# Mutating an antibody Fv against a Bacillota chemotaxis protein

The target was a chemotaxis protein from Bacillota: MKVEFLNPFVYAGLKVLASEAGLKSVVSDKPQMRKAIATLHAVNVVIGVMGSVQGLVVYGMELHMAKGIIRAMTGQDFPITDPMAESALGELANLITGYASGTLEQAGWPSRISPPRIVRGTGVRFANSAINMLTVPIITELGQITIYLALREVHPAARATGSEGPTGGMTG

The starting Fv, numbered sequentially along each chain: VH: QVQLQQSGAELVKPGASVKLSCKASGYTFPNNQINWVRQRPEQGLEWIGWIDPDLGIIQYNEKFKGKATLTTDTSSSTAYMQLSRLTSEDSAVYFCARYNQTSAFEYWGQGTLVTVSA VL: DIVMTQSPATLSVTPGDRVSLSCRASQSGIFVLHWYQQKSHESPRLLIKYADQRASGIPSRFSGSGSGSDFTLSINSVEPEDVGVYYCQNFVIILRTFGAGTKLELK

The predicted pose of the binder on its target:
Amino acid sequence: MKVEFLNPFVYAGLKVLASEAGLKSVVSDKPQMRKAIATLHAVNVVIGVMGSVQGLVVYGMELHMAKGIIRAMTGQDFPITDPMAESALGELANLITGYASGTLEQAGWPSRISPPRIVRGTGVRFANSAINMLTVPIITELGQITIYLALREVHPAARATGSEGPTGGMTG
Amino acid sequence: QVQLQQSGAELVKPGASVKLSCKASGYTFPNNQINWVRQRPEQGLEWIGWIDPDLGIIQYNEKFKGKATLTTDTSSSTAYMQLSRLTSEDSAVYFCARYNQTSAFEYWGQGTLVTVSA
Amino acid sequence: DIVMTQSPATLSVTPGDRVSLSCRASQSGIFVLHWYQQKSHESPRLLIKYADQRASGIPSRFSGSGSGSDFTLSINSVEPEDVGVYYCQNFVIILRTFGAGTKLELK
Repeated sequence: MKVEFLNPFVYAGLKVLASEAGLKSVVSDKPQMRKAIATLHAVNVVIGVMGSVQGLVVYGMELHMAKGIIRAMTGQDFPITDPMAESALGELANLITGYASGTLEQAGWPSRISPPRIVRGTGVRFANSAINMLTVPIITELGQITIYLALREVHPAARATGSEGPTGGMTG
Repeated sequence: QVQLQQSGAELVKPGASVKLSCKASGYTFPNNQINWVRQRPEQGLEWIGWIDPDLGIIQYNEKFKGKATLTTDTSSSTAYMQLSRLTSEDSAVYFCARYNQTSAFEYWGQGTLVTVSA
Repeated sequence: DIVMTQSPATLSVTPGDRVSLSCRASQSGIFVLHWYQQKSHESPRLLIKYADQRASGIPSRFSGSGSGSDFTLSINSVEPEDVGVYYCQNFVIILRTFGAGTKLELK
């Protein structure tokens, strides 16, 4: 895990939560390294990152935080299973990850992101074995959202010959 | 060119407050954090906090919560730091610095000397 | 919290010397490391970002290395204008901690 990728995601989280959910009190807490193999929250949004940076980003939160975000973004309350609720949470995660990806590109790490995948409940595996993740809680007046990063820099030679590709075959 | 122009030296009495300014030019002010750093006489650098001028997001060093208050005025491209309940321990040079999310503190103001004297 | 320990506190050198300044974190941690130079009566100047990348306009005699908890700033041929104090900085979103500095002086 390359620690240089941490600050772009945390800052993006702070900015997007403030702008899209109208939050006035957003701060990050201490980053931690933790091993994880499966989802740890009631609501988890998973995004893949590809290109010069590869891996996973997970946005984890409890139900009350998710409901607060949905109401703030849509102006209405929706059940967590409603397509509008999933669309709002996915859009939030996509905005955070896209902003961070743009910052990484400006810093010399061009990358692309996958569509968000919403996973409800704990214990849903996202890896074959436990992986090291950088974790950062973001604390707001609505509650907490935690960013999990399992990202690595990909060597240019490995990108040209390897199992990943930033090719046009994957849409942005 | 990016410039951060800080307000002039302050001589204040214990218990007072002072408000320091940092006027930015040569870049899009709301898009970059302003960081504040203290340097007491014959001592190193201490980070105080940062503010995002666009949305007013603030992160303080815990040591300075209640001592420092960060604000901005985007119409004048100016960041402010208010220091309250001053004591002699607050006598220092105070710097502002820009962070653009892709570099460290590349641009610094010239510093403002604050002297707290009975 | 992570304490950044710089050594030596003072380094006396002759122009042309190769020098190394040490910065050690109290434990391996999650942070980015930067190096700054501060000359007398001046604002700090960014030298090295991300442990090993020279900032714009920094002479090639300056280089950075290290990872985990141990970092080094190297000057491969000291010049008289390099006199000053050198700070390392632990840089994370919630805390940006400077080391106490290494004073570089001639003779």

Every structure and change in binding described here was computed, not measured.

## Candidate 1

Carrying heavy-chain Tyr99Val and light-chain Ile93Pro, the Fv was predicted to attach far less firmly than the starting design, which remained the reference. Heavy-chain Tyr99 had only grazed target Asn7, while light-chain Ile93, in CDR-L3, had hydrogen-bonded to it through the backbone and rested against target Val10. The candidate could not be placed reliably. Proline lacks a backbone NH and may have disrupted that bond, although neither mutation was tested alone.

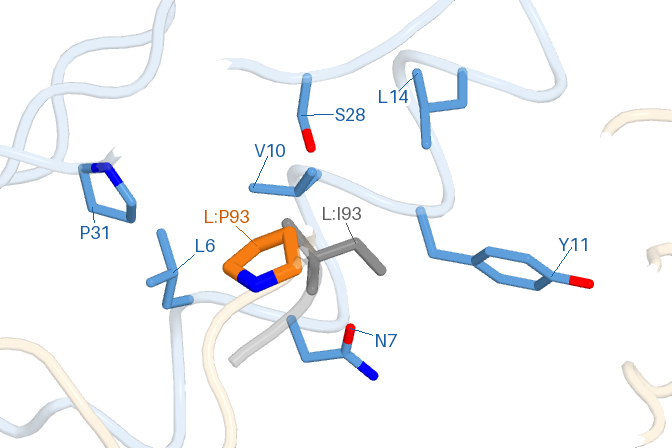
Light-chain Ile93Pro near target Asn7, Val10 and Tyr11, with the old side chain gray, the new one orange and target residues blue. Here and below, any dashes link polar atoms that lie close in one sampled model; the text goes by what most predictions agree on, which may be fewer bonds.

## Candidate 2

Incorporating light-chain Ile30Val and Val92Ser was expected to reduce affinity sharply. Ile30, in CDR-L1, had nestled against target Pro31, Gln32, Met33 and Leu134, whereas Val92 had only brushed target Asn7. No dependable structure emerged. A shorter side chain may have covered that largely nonpolar patch poorly, but the serine could also have been responsible.

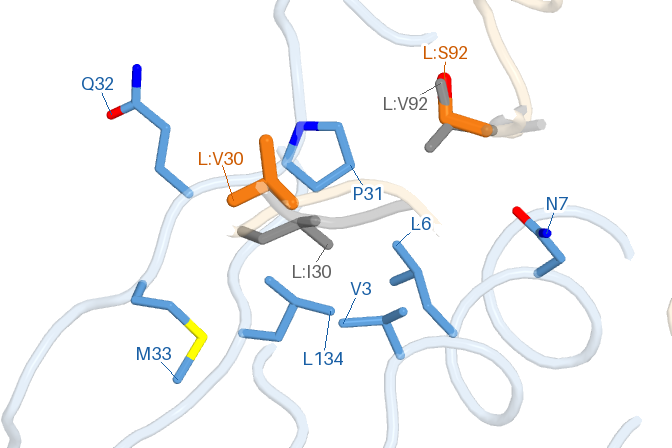
Light-chain Ile30Val and Val92Ser with target Asn7, Pro31, Met33 and Leu134.

## Candidate 3

The predicted affinity conferred by heavy-chain Asp54Glu trailed that of the reference. Asp54, in CDR-H2, had formed a salt bridge with Lys15 on a target helix. Glutamate kept the charge, so its extra length probably fitted poorly, though the model was too uncertain to show this.

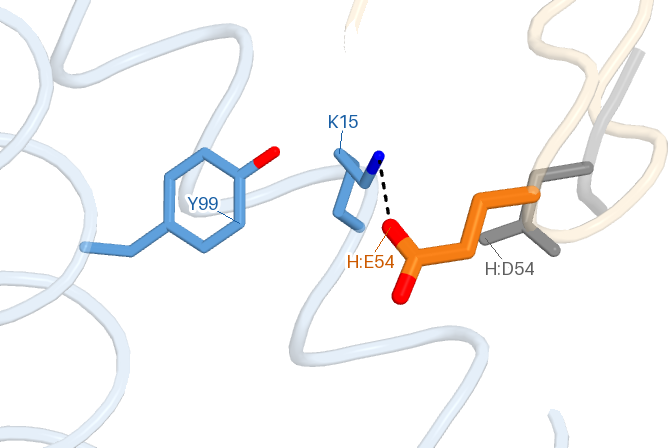
Heavy-chain Asp54Glu beside the target's Lys15 and Tyr99.

## Candidate 4

Light-chain Phe31Ile gave a predicted affinity gain, and this candidate became the reference. Both side chains, in CDR-L1, scarcely reached target Val3, and neighboring light-chain Ile30 lost its contact with target Met33. The contacts did not explain the improvement.

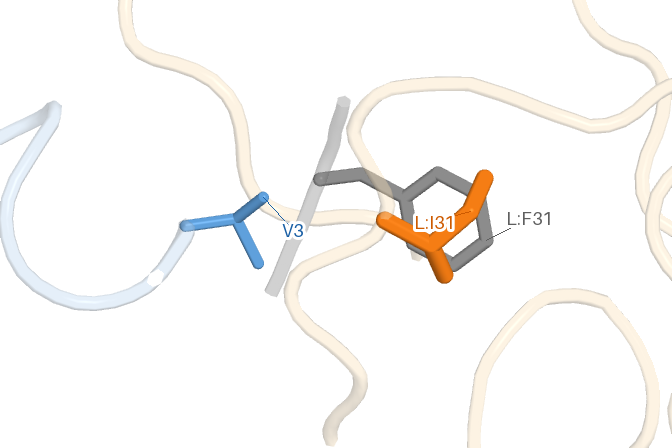
Light-chain Phe31Ile beside target Val3.

## Candidate 5

With heavy-chain Asp52Asn, the Fv was predicted to hold the target much less firmly. Asp52, in CDR-H2, had hydrogen-bonded to target Tyr11 and lain against target Lys15 in a salt bridge. Asparagine is similar in size but neutral, so losing the charge was the likely cause. The candidate yielded no trustworthy binding mode.

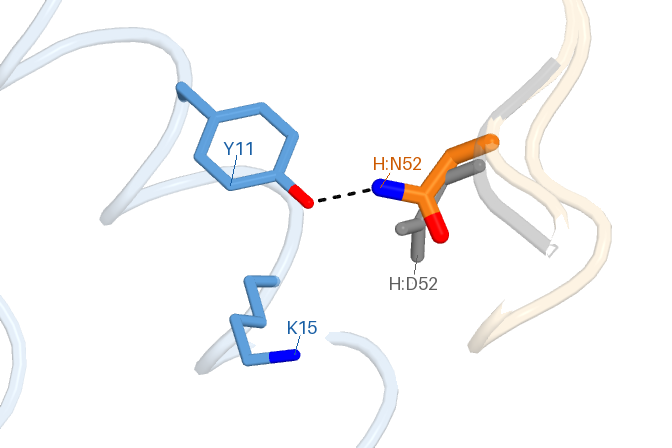
Heavy-chain Asp52Asn with target Tyr11 and Lys15.

## Candidate 6

Incorporating light-chain Phe91Asn and Ile93Leu boosted computed affinity, and both mutations entered the reference. These CDR-L3 positions kept their backbone hydrogen bonds to target Asn7, and Leu93 leaned on that residue as well as on target Val10 and Tyr11.

Elsewhere, heavy-chain Gln101 left target Tyr11 to contact target Pro8 and Thr103 and hydrogen-bond to the backbone of target Glu4, while heavy-chain Leu55 lost contact with target Ala18. The resettling of CDR-H3 may have helped, but neither mutation could be credited separately.

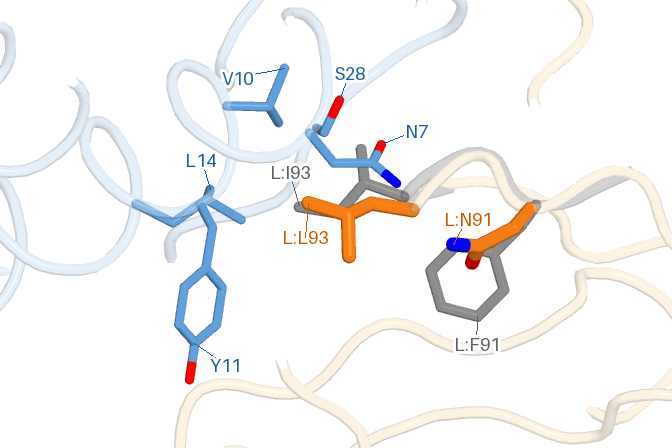
Light-chain Phe91Asn and Ile93Leu near target Asn7, Val10 and Tyr11.

## Candidate 7

The modelled affinity with light-chain Tyr50Ala fell below that of the reference. The tyrosine, in CDR-L2, had lain against target Glu4, which alanine hardly reached. Light-chain Ile30 also slipped off target Met33. The large ring apparently supplied contact surface that a methyl group could not replace.

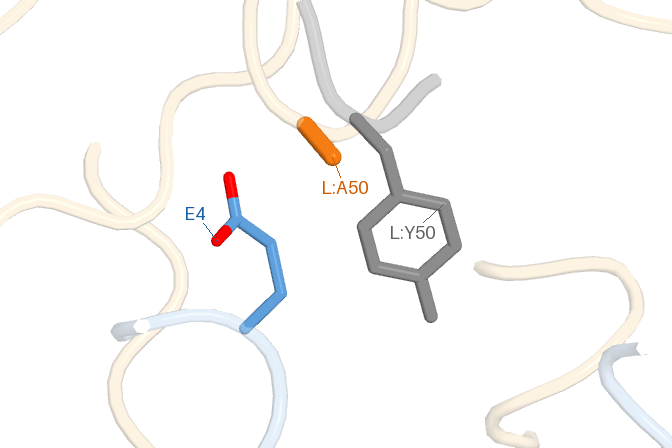
Light-chain Tyr50Ala beside target Glu4.

## Candidate 8

Light-chain Leu93Ile and Ile94Ser produced a predicted gain in affinity and were carried forward as the new reference. The restored Ile93 kept its backbone bond to target Asn7 and its packing against target Val10 and Tyr11, but no longer leaned on Asn7.

Ile94 had contacted target loop residues Asp29 and Lys30, whereas Ser94 sat against target Ser28. Heavy-chain Gln59 also gained packing there, and light-chain Val32 left target Glu4. A small polar side chain plausibly suited this polar stretch, though its effect was not isolated.

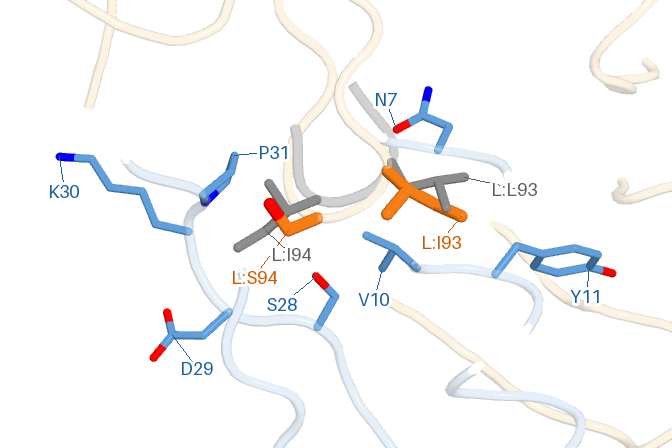
Light-chain Leu93Ile and Ile94Ser with target Val10, Tyr11, Ser28, Asp29 and Lys30.

## Candidate 9

Carrying light-chain Val92His and Ile93Leu, the Fv was expected to attach far less firmly. In the reference, Val92 sat against target Leu6 and Pro31, and Ile93 against target Val10 and Tyr11. The candidate's placement was uncertain. Because leucine had been accommodated in candidate 6, the likelier culprit was the bulky, polar histidine at a nonpolar site.

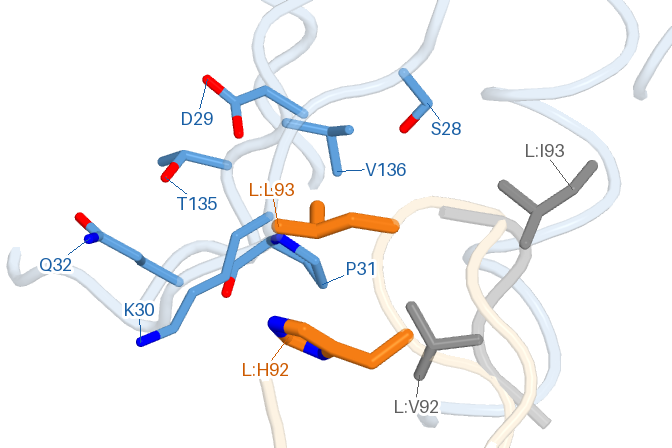
Light-chain Val92His and Ile93Leu, laid onto the earlier design's pose, near target Ser28, Lys30 and Pro31.

## Candidate 10

Introducing heavy-chain Gln33Pro and light-chain Val32Gln greatly reduced predicted affinity. Heavy-chain Pro33, in CDR-H1, still contacted target Tyr11. Light-chain Gln32 exchanged packing against target Val3 for contact with target Glu4 and a hydrogen bond to target Asn7.

Hydrogen bonds also appeared from heavy-chain Gln59 to target Ser28 and from light-chain Ser94 to the backbone of target Asp29, but heavy-chain Gln101 lost its bond to target Glu4. The lost contacts, or backbone strain from proline, may have outweighed the additions.

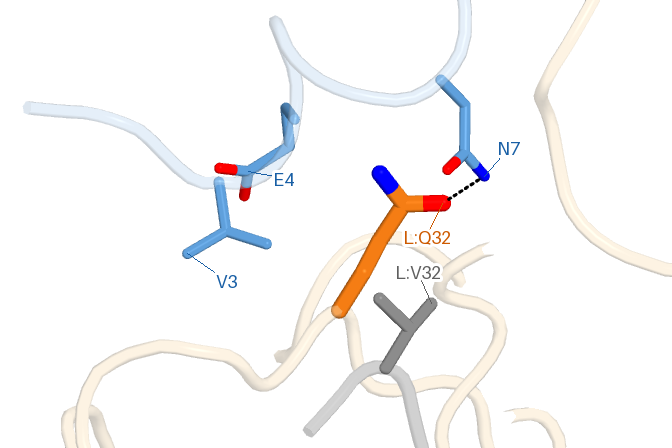
Light-chain Val32Gln with target Val3, Glu4 and Asn7.

## Candidate 11

The computed affinity conferred by light-chain Val32Gln and Val92Asp trailed that of the reference. The glutamine left target Val3, met target Leu6 and hydrogen-bonded to target Asn7. The aspartate retained contact with target Pro31 but not Leu6.

The Fv shifted, bringing heavy-chain CDR-H3 into new contact with target Asn7, Tyr11 and Trp109. However, the heavy chain lost packing against target Val26 and Ser28, along with Gln101's bond to target Glu4. Trading nonpolar packing for polar groups seemed unprofitable, though the shift obscured each mutation's share.

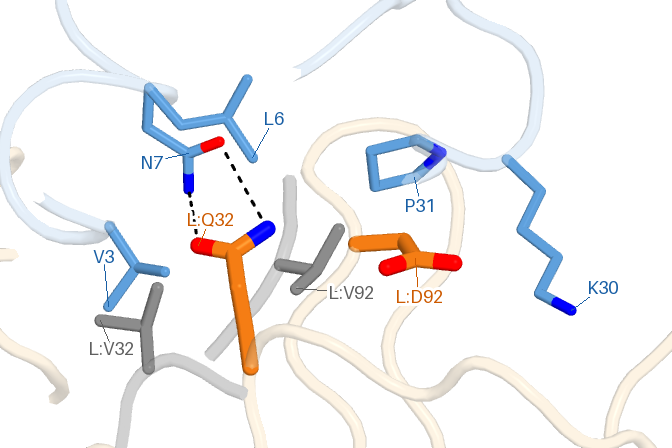
Light-chain Val32Gln and Val92Asp near target Val3, Leu6, Asn7 and Pro31.

## Candidate 12

Heavy-chain Gln101Leu with light-chain Ile93Leu led to a large predicted loss of affinity. The modelled Fv moved: heavy-chain Leu101 met target Thr74 through packing and a backbone hydrogen bond, and light-chain Leu93 lay against target Glu20, Met73, Glu91 and Leu95. A leucine side chain cannot reproduce glutamine's hydrogen bond to target Glu4, which may have helped anchor the earlier position. That mutation was not tested alone, however.

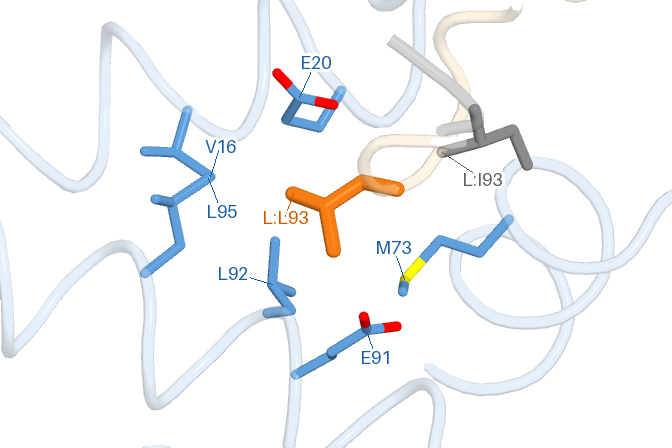
Light-chain Ile93Leu near target Glu20, Met73, Glu91 and Leu95, with the old binder laid onto the new pose.

## Candidate 13

With light-chain Val32Gln alone, the Fv was predicted to attach less firmly. Valine had sat against target Val3, whereas glutamine merely skimmed target Val3, Glu4 and Asn7. Light-chain Ile93 gained packing against target Asn7, but light-chain Ile30 lost target Gln32 and Met33, and heavy-chain Asp52 lost its packing against target Lys15. This suggested that a long polar side chain fitted poorly here and had contributed to the losses in candidates 10 and 11.

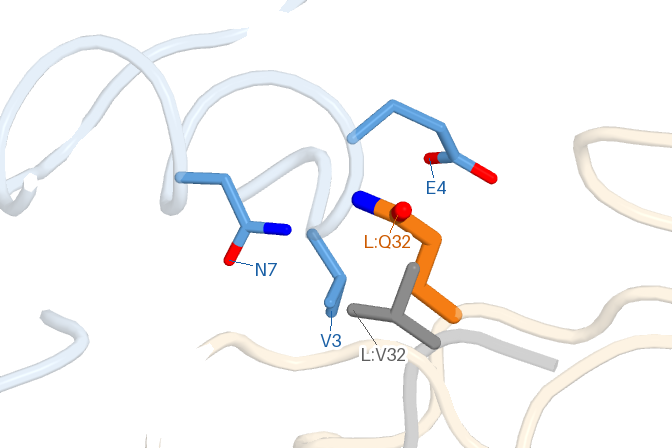
Light-chain Val32Gln beside target Val3, Glu4 and Asn7.

## Candidate 14

Incorporating heavy-chain Thr102Ala and light-chain Val92Ile left predicted affinity about the same, so the reference was retained. Like the threonine before it, heavy-chain Ala102 only brushed target Gln106 and Ala107. Light-chain Ile92 preserved valine's packing against target Leu6 and Pro31. Trimming a peripheral residue while exchanging similar nonpolar ones apparently changed little.

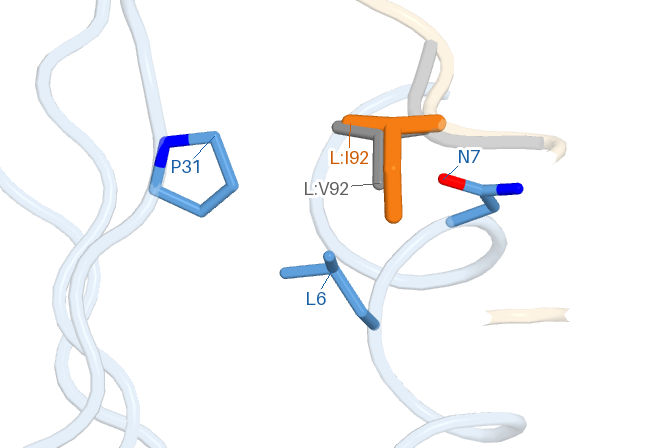
Light-chain Val92Ile with target Leu6, Asn7 and Pro31.

## The final design and what the target wants

Candidate 8 was the best overall: VH: QVQLQQSGAELVKPGASVKLSCKASGYTFPNNQINWVRQRPEQGLEWIGWIDPDLGIIQYNEKFKGKATLTTDTSSSTAYMQLSRLTSEDSAVYFCARYNQTSAFEYWGQGTLVTVSA VL: DIVMTQSPATLSVTPGDRVSLSCRASQSGIIVLHWYQQKSHESPRLLIKYADQRASGIPSRFSGSGSGSDFTLSINSVEPEDVGVYYCQNNVISLRTFGAGTKLELK

It carried light-chain Phe31Ile, Phe91Asn and Ile94Ser. Its interface was modelled with confidence, and its predicted binding was far better than the starting design's.

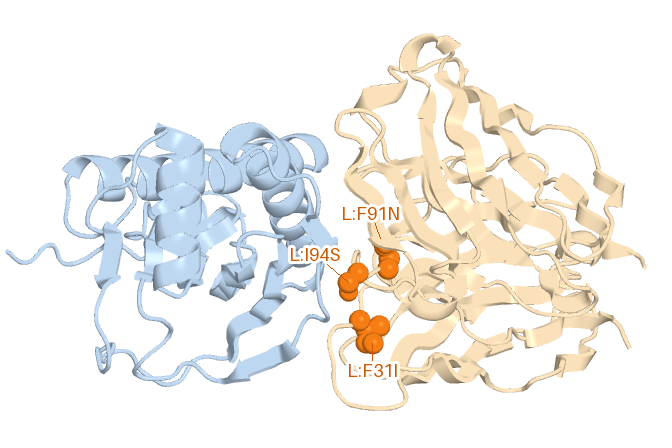
The final complex, with the target pale blue, the binder pale orange and side chains that differ from the start as orange spheres.

On the heavy chain, the predictions favored short acidic side chains at positions 52 and 54, facing target Lys15. Aromatic Trp50 and aliphatic Ile57 covered the target helix around Tyr11, Leu14 and Ala18. Heavy-chain glutamines at 59 and 101 supplied hydrogen bonds to the target backbone at Ser28 and Glu4.

On the light chain, they favored branched nonpolar residues: Ile30 against target Pro31, Met33 and Leu134, Val32 against target Val3, valine or isoleucine at 92 against target Leu6, and Ile93 against target Val10 and Tyr11. They also favored Tyr50 against target Glu4, backbone bonds from positions 91 and 93 to target Asn7, and isoleucine over phenylalanine at 31. Small polar residues at 91 and 94 were supported only by paired mutations.

The predictions argued against neutralizing heavy-chain Asp52, lengthening heavy-chain Asp54, truncating light-chain Tyr50 or placing glutamine at light-chain 32. Paired mutations also cast doubt on interface prolines, polar residues at light-chain 92 and leucine at heavy-chain 101. Extra hydrogen bonds were no guarantee of better predicted binding when existing contacts were lost.